# Nanobody design against a bacterial RelE/ParE family toxin

The target is a bacterial type II toxin-antitoxin system toxin of the RelE/ParE family.

Target sequence: MFCIFTAQAETDLESIADYIALDNPARALSFVQEIRERCRHIAHAPRGYPLAPEYGEDIRKLPFGNYLILYTLQADDIVILHIPHSARDLPVHS

Starting nanobody (both chains are numbered sequentially): QVQLVESGGGLVQAGGSLRLSCAASGSTVSDYSIGWYRQAPGKQRELVAAIFRRGLILYADSVKGRFTLSRDNAKNTVYLQMNSLKPEDTAVYYCNVITKSEYWGQGTQVTVSS

Predicted starting complex, target first:
Amino acid sequence: MFCIFTAQAETDLESIADYIALDNPARALSFVQEIRERCRHIAHAPRGYPLAPEYGEDIRKLPFGNYLILYTLQADDIVILHIPHSARDLPVHS
Amino acid sequence: QVQLVESGGGLVQAGGSLRLSCAASGSTVSDYSIGWYRQAPGKQRELVAAIFRRGLILYADSVKGRFTLSRDNAKNTVYLQMNSLKPEDTAVYYCNVITKSEYWGQGTQVTVSS
């Protein structure tokens, strides 16, 4: 089971890195790697996280710090769609 | 999708200089946070320097004051200027998007002789 980041999810990671780097550039690097590692662990229980219908059909949410990891399952893959800040309500696109 | 190609490595005497290039294609280099990494034989790959999208730059302690990272948006390229080179700087150097660490190019070999 592979964990795949969409172009939007990759852009979200850059925005997260930019935000954290304002105060702590080394932490910006480590936090992005922690997000990627957390996403790889979804494979242990792909359906173990709640559905998030407010973000779209068949979308699940995984909280991580002040962010939400929004993903769906496609065949045998985990697809990371968006990583919004948890205080914001954003539309989900894949 | 951005493609990054490293170049500029070579053989140089200790105390010398080299400039490495990380040329981007398929996308604008300033849309990404770019890092230079190096790996010596038998050692783990380590971050050398990184430039964030807004231009903030981070250096590893071992290269501060000797290496300078810059970005030239007109040439769509990130440069690593390496001065006062030491034999311990000998490694294969890679550039990559720092938010994507899963795929690596061929790199460019830097060899510093005493």

All structures and binding effects here are model predictions, and experiments might show something different.

## Trial 1: F52L + S101T

The binder's Phe52, in CDR2, rests against target Ala17, Ala21, Pro25, Ala28 and Leu29, while Ser101 in CDR3 hydrogen-bonds to target Gln33. Computed binding goes down sharply, and the starting sequence remains the working design. The variant has no reliable placement on the target, so neither mutation can be singled out.

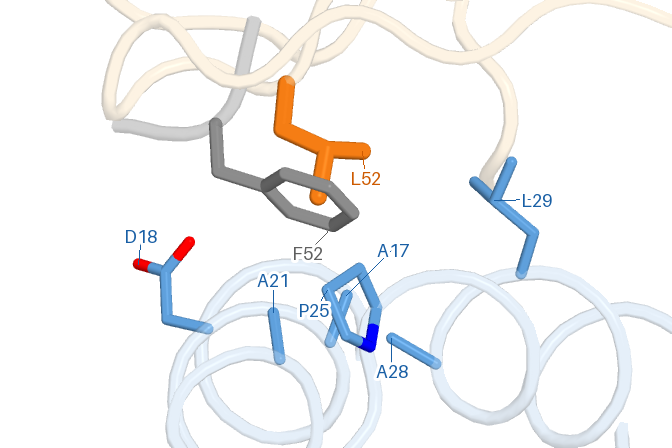
F52L beside target Ala17, Ala21, Pro25, Ala28 and Leu29, with the old side chain gray, the new one orange and the target's residues blue. These views use one predicted model apiece and draw its polar contacts as dashes; the description keeps to bonds found in a majority of the models.

## Trial 2: L56I

Leu56 in CDR2 touches target Ala21 and Pro25. The calculation strongly favors the mutation, and it enters the working design. Ile56 keeps those contacts and adds target Leu22. Branching closer to the backbone probably suits the shape of this nonpolar surface.

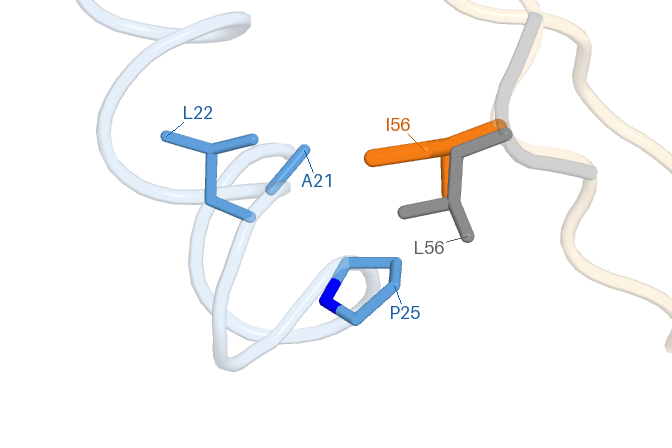
L56I with target Ala21, Leu22 and Pro25.

## Trial 3: F52W

Phe52 covers the target patch running from Ala17 to Leu29. Tryptophan is expected to hurt considerably and is not kept. It reaches the same residues, and framework Leu47 meets target Leu29, but binder Arg53, Arg54 and Leu58 lose contacts with target Ser15, Asp18 and Leu29, respectively. The larger ring may push its neighbors out of position.

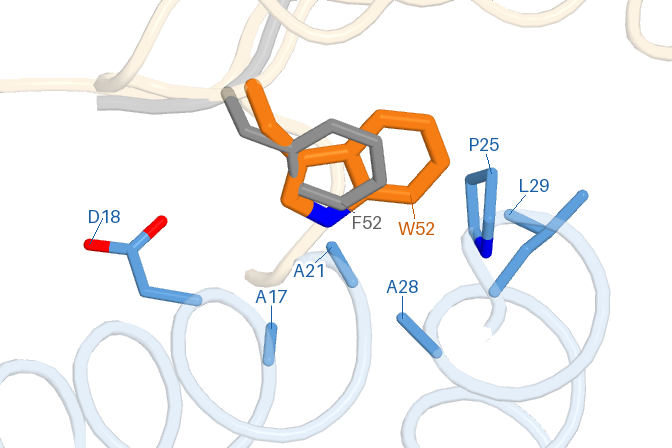
F52W with target Ala17, Ala21, Pro25, Ala28 and Leu29.

## Trial 4: D31E

Asp31 in CDR1 only grazes target Glu14. Computed binding holds about level, so aspartate stays. Glu31 is just as peripheral, which probably explains why its extra length matters little.

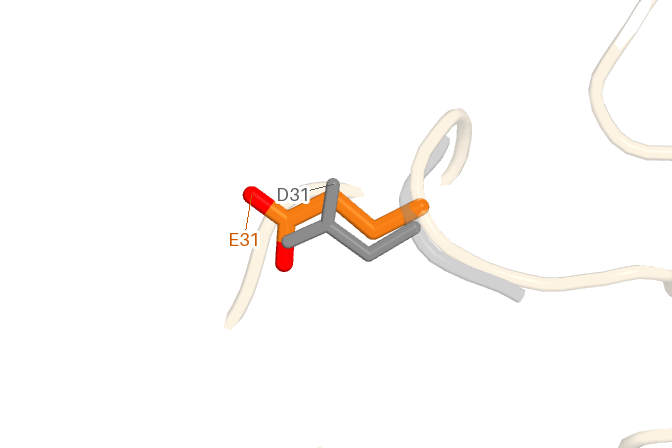
D31E, with no target residue near enough to draw.

## Trial 5: R53V

Arg53 in CDR2 lies against target Glu14 and Asp18, hydrogen-bonds to Ser15 and forms a salt bridge with Asp18. The calculation disfavors valine, and arginine is retained. Val53 hardly reaches the acidic pair. Binder Arg54 picks up a salt bridge and backbone hydrogen bond to Asp18 and touches target Leu22, apparently without making up for the loss.

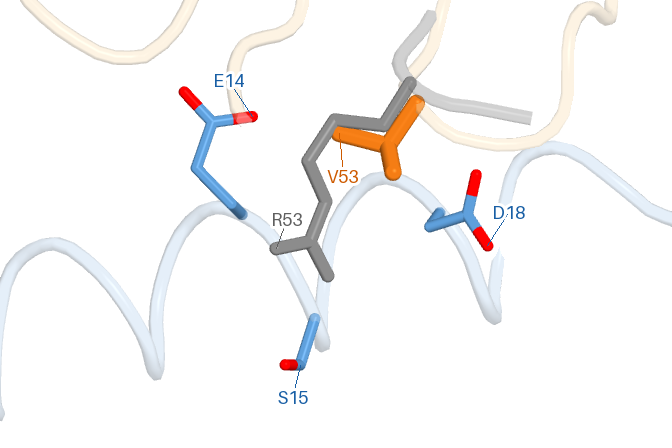
R53V with target Glu14, Ser15 and Asp18.

## Trial 6: R53S + I56A

Binder Arg53 engages target Glu14, Ser15 and Asp18, and Ile56 covers target Ala21, Leu22 and Pro25. With both shortened, computed binding goes down and the pair is dropped. Ser53 and binder Arg54 make backbone hydrogen bonds to Asp18, while Ala56 merely brushes Ala21 and Pro25. Lost charge pairing, lost nonpolar burial or both could be responsible.

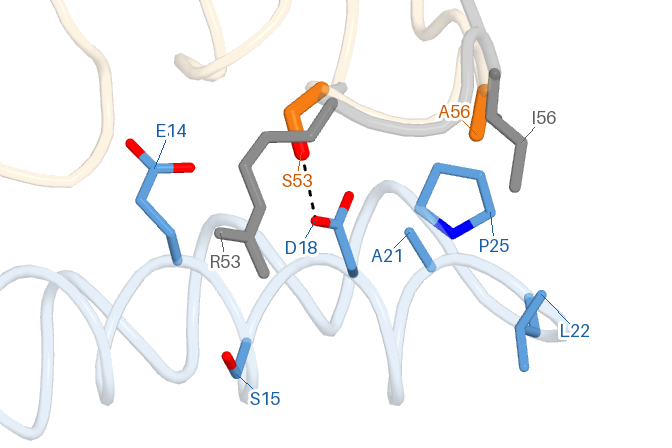
R53S + I56A with target Glu14, Ser15, Asp18, Ala21, Leu22 and Pro25.

## Trial 7: F52L

The binder's Phe52 spans target Ala17, Ala21, Pro25, Ala28 and Leu29. Leucine alone is strongly disfavored by the calculation and is set aside. It only skims Ala21, Pro25 and Ala28, and binder Ile56 loses Ala21. Binder Arg53 gains a salt bridge to target Glu14 but loses contacts at Ser15 and Asp18. Although binder Leu47 and Ala50 now meet Leu29, the patch seems to need a broad ring. This mutation could account for trial 1 by itself.

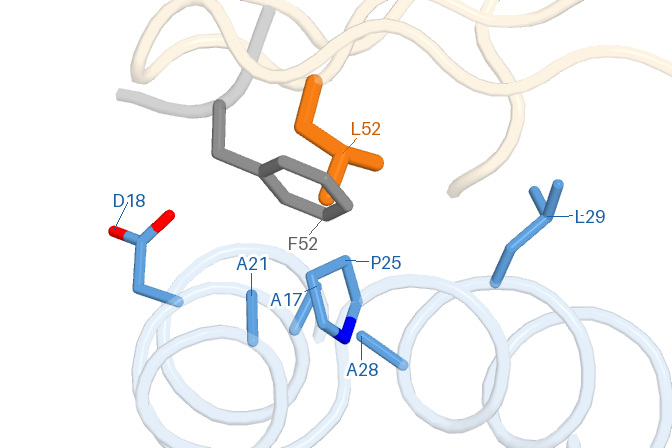
F52L with target Ala17, Ala21, Pro25, Ala28 and Leu29.

## Trial 8: T99N

Thr99 in CDR3 nestles against target Leu13, Glu14 and Val32, with a hydrogen bond to Glu14 and a backbone hydrogen bond to Arg36. Asparagine is expected to hurt, so threonine stays. Asn99 preserves all these contacts, though binder Arg53 loses its bond to target Ser15. The contacts give no clear explanation, but threonine's methyl group may suit the nonpolar neighbors better than an amide does.

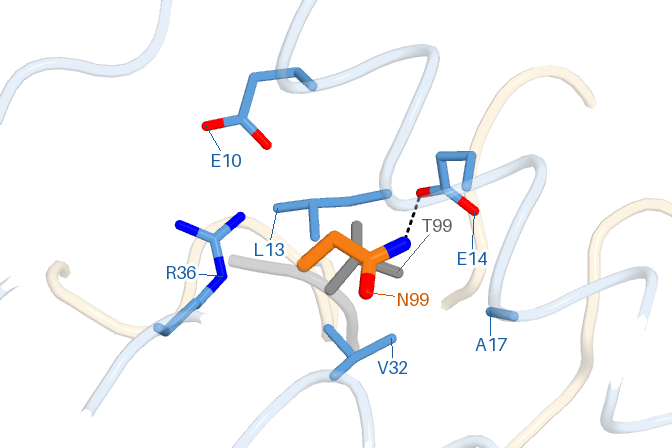
T99N with target Glu10, Leu13, Glu14, Ala17, Val32 and Arg36.

## Trial 9: S33K

Ser33 in CDR1 hydrogen-bonds to target Glu14 through both backbone and side chain. Computed binding goes down steeply with lysine, and the working design is unchanged. The model cannot settle on a bound arrangement. Despite the acid nearby, there may be no room for such a long side chain.

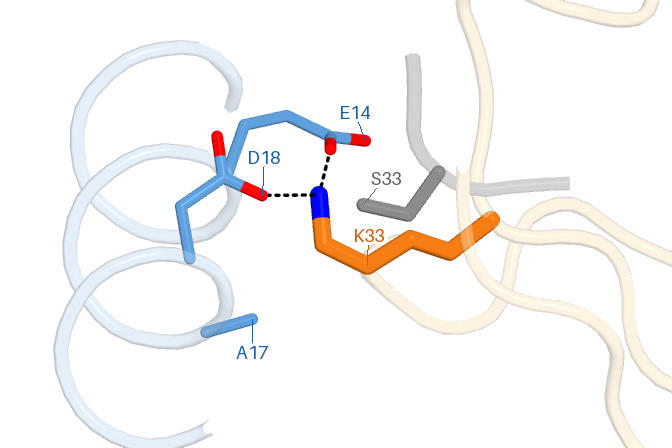
S33K with target Glu14, Ala17 and Asp18.

## Trial 10: R53N + R54K

Binder Arg53 contacts target Glu14, Ser15 and Asp18, and the adjacent Arg54 leans on Asp18. The pair is expected to hurt a great deal and is discarded. Both new residues touch Asp18, with Asn53 making a backbone hydrogen bond, but the salt bridge and the reach to Glu14 and Ser15 are gone. Losing Arg53 is a plausible cause, though Lys54 may contribute.

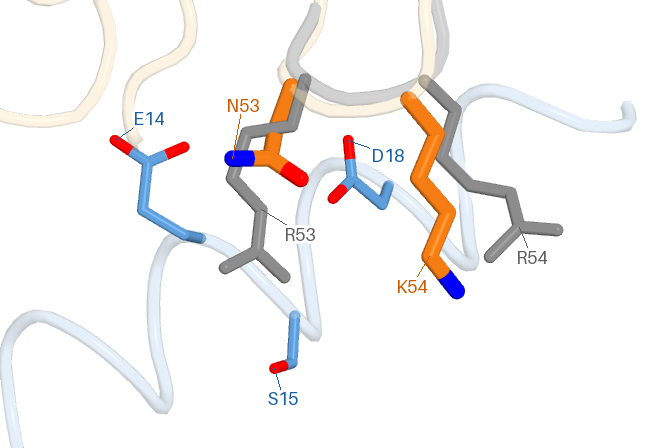
R53N + R54K with target Glu14, Ser15 and Asp18.

## Trial 11: F52Y + K100T

Binder Phe52 occupies the target's alanine-rich patch, and Lys100 in CDR3 touches target Glu10. The calculation is indifferent to the pair, which is not carried forward. Tyr52 retains most of the packing and hydrogen-bonds to the target backbone at Pro25 and Leu29, while binder Leu58 loses Leu29. Thr100 touches target Glu10 and Leu13. A ring of phenylalanine's shape seems tolerated, although the mutations could be offsetting each other.

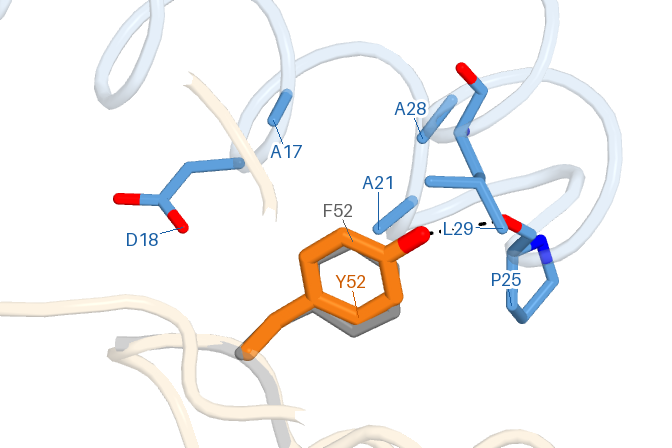
F52Y with target Ala17, Ala21, Pro25, Ala28 and Leu29.

## Trial 12: T28S

Thr28 in CDR1 has no lasting contact with the target. Computed binding is essentially unchanged, and threonine remains. Ser28 also stays clear, so the missing methyl group probably has nothing to affect.

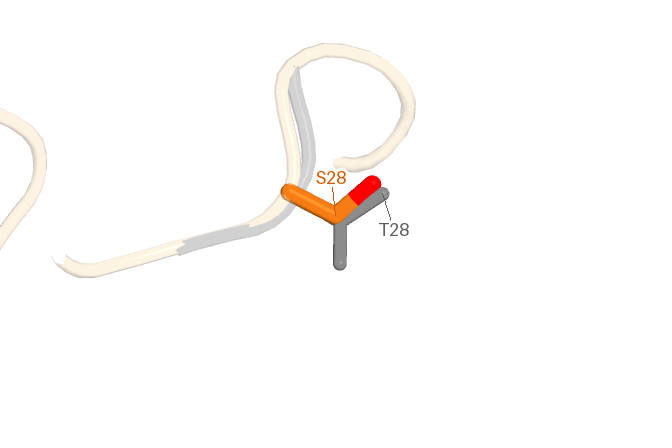
T28S, with no target residue within drawing range.

## Trial 13: D31N

Binder Asp31 sits at the fringe of target Glu14. Removing its charge is expected neither to help nor to hurt, and the mutation is left out. Asn31 is equally marginal. Binder Leu47 gains target Leu29 while Arg53 and Arg54 lose contacts with target Ser15 and Asp18, suggesting that small shifts like these need not matter.

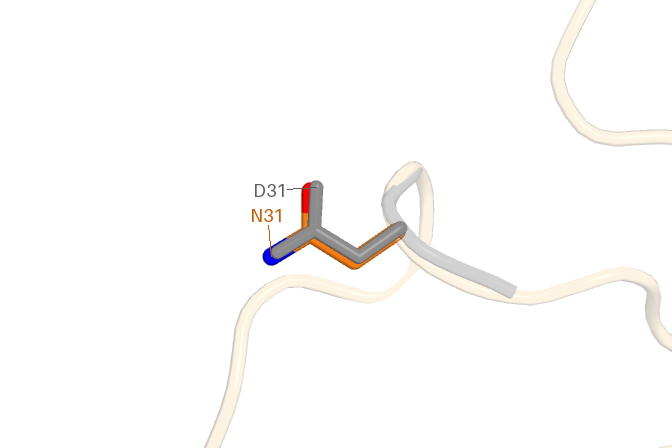
D31N, with no target residue close enough to show.

## Trial 14: F52S

The ring of binder Phe52 lies across target Ala17, Ala21, Pro25, Ala28 and Leu29. The calculation heavily disfavors serine, so phenylalanine stays. No trustworthy complex emerges, presumably because a small polar residue leaves this hydrophobic surface uncovered.

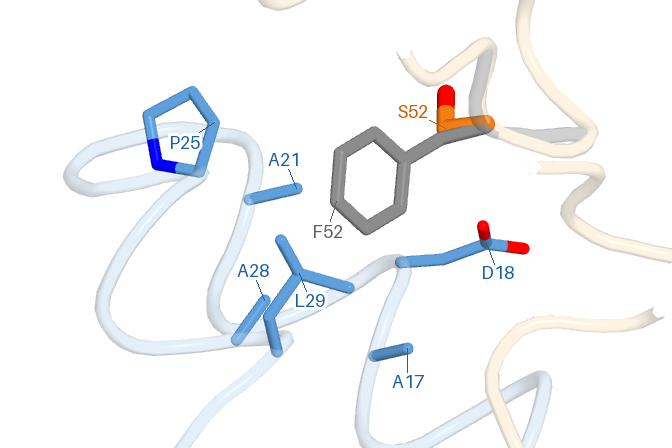
F52S laid onto the earlier design's pose, with target Ala17, Ala21, Pro25, Ala28 and Leu29.

## Trial 15: L58N

Leu58 in CDR2 contacts target Pro25, Ala26 and Leu29. Computed binding scarcely moves, and leucine is kept. Asn58 touches the same residues. Binder Leu47 and Ala50 join in at Leu29 and Glu102 settles against target Arg36, while Arg53 loses target Ser15. Position 58 appears not to require a hydrophobic side chain.

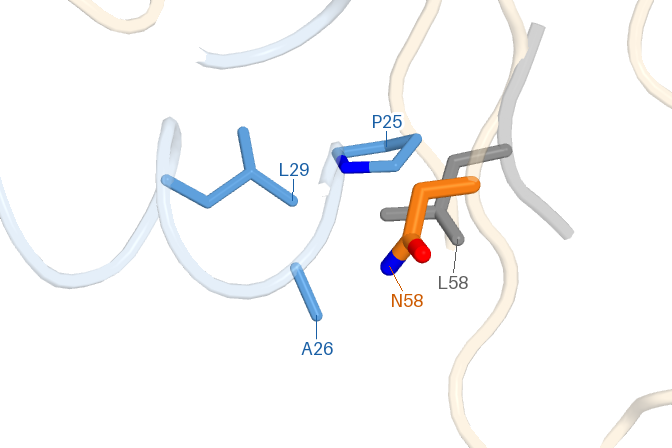
L58N with target Pro25, Ala26 and Leu29.

## Trial 16: S33G

Binder Ser33 offers target Glu14 both side-chain and backbone hydrogen bonds. Computed binding goes up with glycine, which joins Ile56 in the working design. Only the backbone bond survives. Binder Leu47 gains target Leu29 and Ser101 bonds to target Gln33, while Leu58 and Lys100 lose target Leu29 and Glu10, respectively. Together with the lysine result, this suggests a cramped site where space is worth more than a hydroxyl.

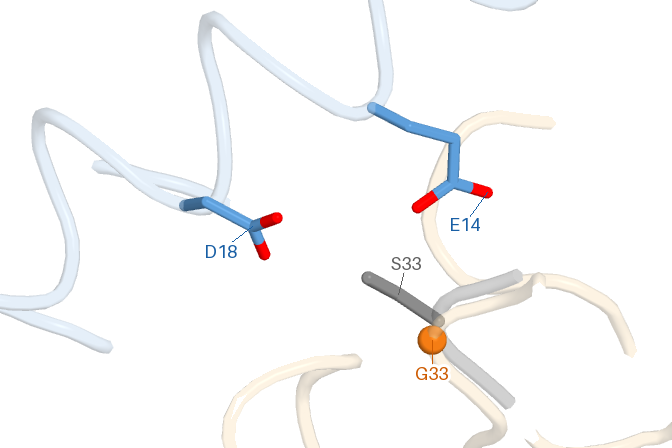
S33G with target Glu14 and Asp18.

## Trial 17: R54I + S101L

Binder Arg54 rests on target Asp18, and Ser101 hydrogen-bonds to target Gln33. The pair is expected to help, and both mutations enter the working design. Ile54 touches Asp18 and reaches target Leu22, Leu101 lies against Gln33, and binder Lys100 gains target Glu10 and Arg36. Added nonpolar contact is a likely reason, but the credit cannot be divided between the mutations.

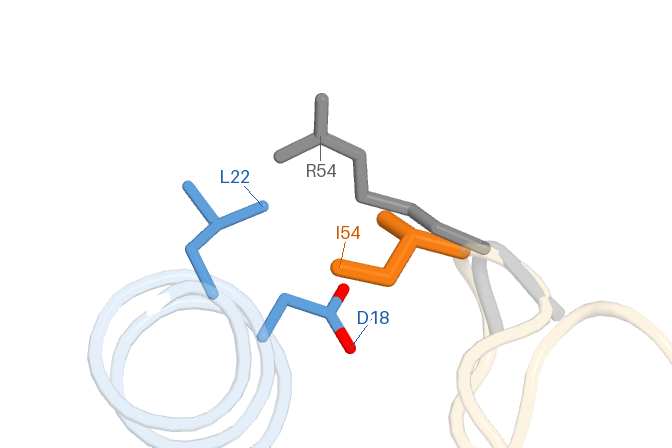
R54I with target Asp18 and Leu22.

## Trial 18: Y32F

Tyr32 in CDR1 makes only glancing contact with target Glu14. The calculation shows no real preference, so tyrosine remains. Phe32 sits just as lightly, implying that the hydroxyl adds little.

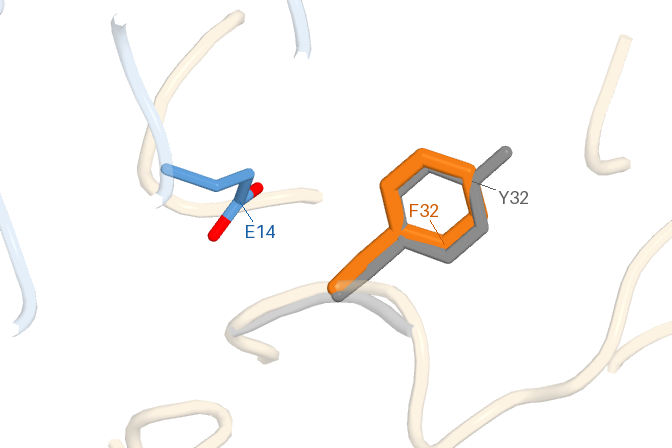
Y32F with target Glu14.

## Trial 19: F52L + R53Y

Binder Phe52 covers the target's nonpolar patch, while Arg53 engages target Glu14, Ser15 and Asp18. Computed binding goes down by a wide margin, and neither mutation is kept. The variant cannot be placed with confidence. F52L alone was already very costly, so tyrosine's own effect is unknown.

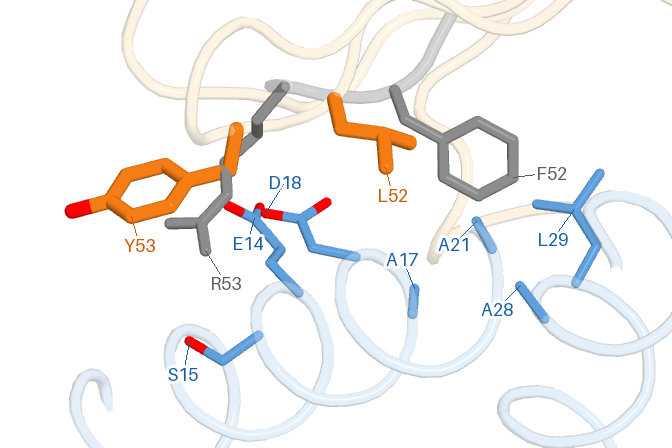
F52L + R53Y with target Glu14, Ser15, Ala17, Asp18, Ala21, Ala28 and Leu29.

## The resulting design

The best design carries S33G + R54I + L56I + S101L. Its computed binding is far above that of the start, and its interface is modelled with confidence.

Final sequence: QVQLVESGGGLVQAGGSLRLSCAASGSTVSDYGIGWYRQAPGKQRELVAAIFRIGIILYADSVKGRFTLSRDNAKNTVYLQMNSLKPEDTAVYYCNVITKLEYWGQGTQVTVSS

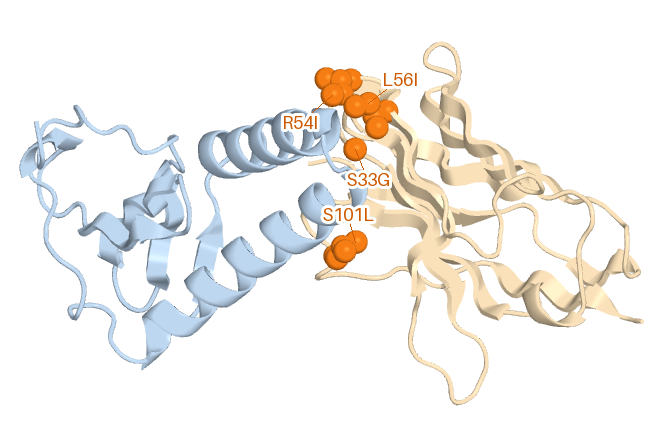
The whole final complex, with the target pale blue, the binder pale orange and the side chains that differ from the start as orange spheres.

## What this target wants from a binder

The predictions favor a binder that covers the nonpolar patch on the target's helices and pairs with the charges beside it. In CDR2, they favor Phe52 over target Ala17, Ala21, Pro25, Ala28 and Leu29, with tyrosine a possible substitute. Arg53 supplies a long, positive side chain for target Glu14, Ser15 and Asp18, and Ile56 suits target Ala21, Leu22 and Pro25. In CDR1, glycine is preferred at position 33, where the backbone bonds to target Glu14.

In CDR3, the calculation prefers Thr99 to asparagine against target Leu13, Glu14 and Val32. Ile98, never varied, touches target Leu29, and Lys100 and Glu102 form modelled salt bridges with target Glu10 and Arg36, respectively. Hydrophobic Ile54 and Leu101 are favored as a pair, while binder positions 28, 31, 32 and 58 tolerate the mutations tried.

The predictions argue against leucine, serine or tryptophan at binder position 52, a long side chain at 33, and giving up the arginine at 53.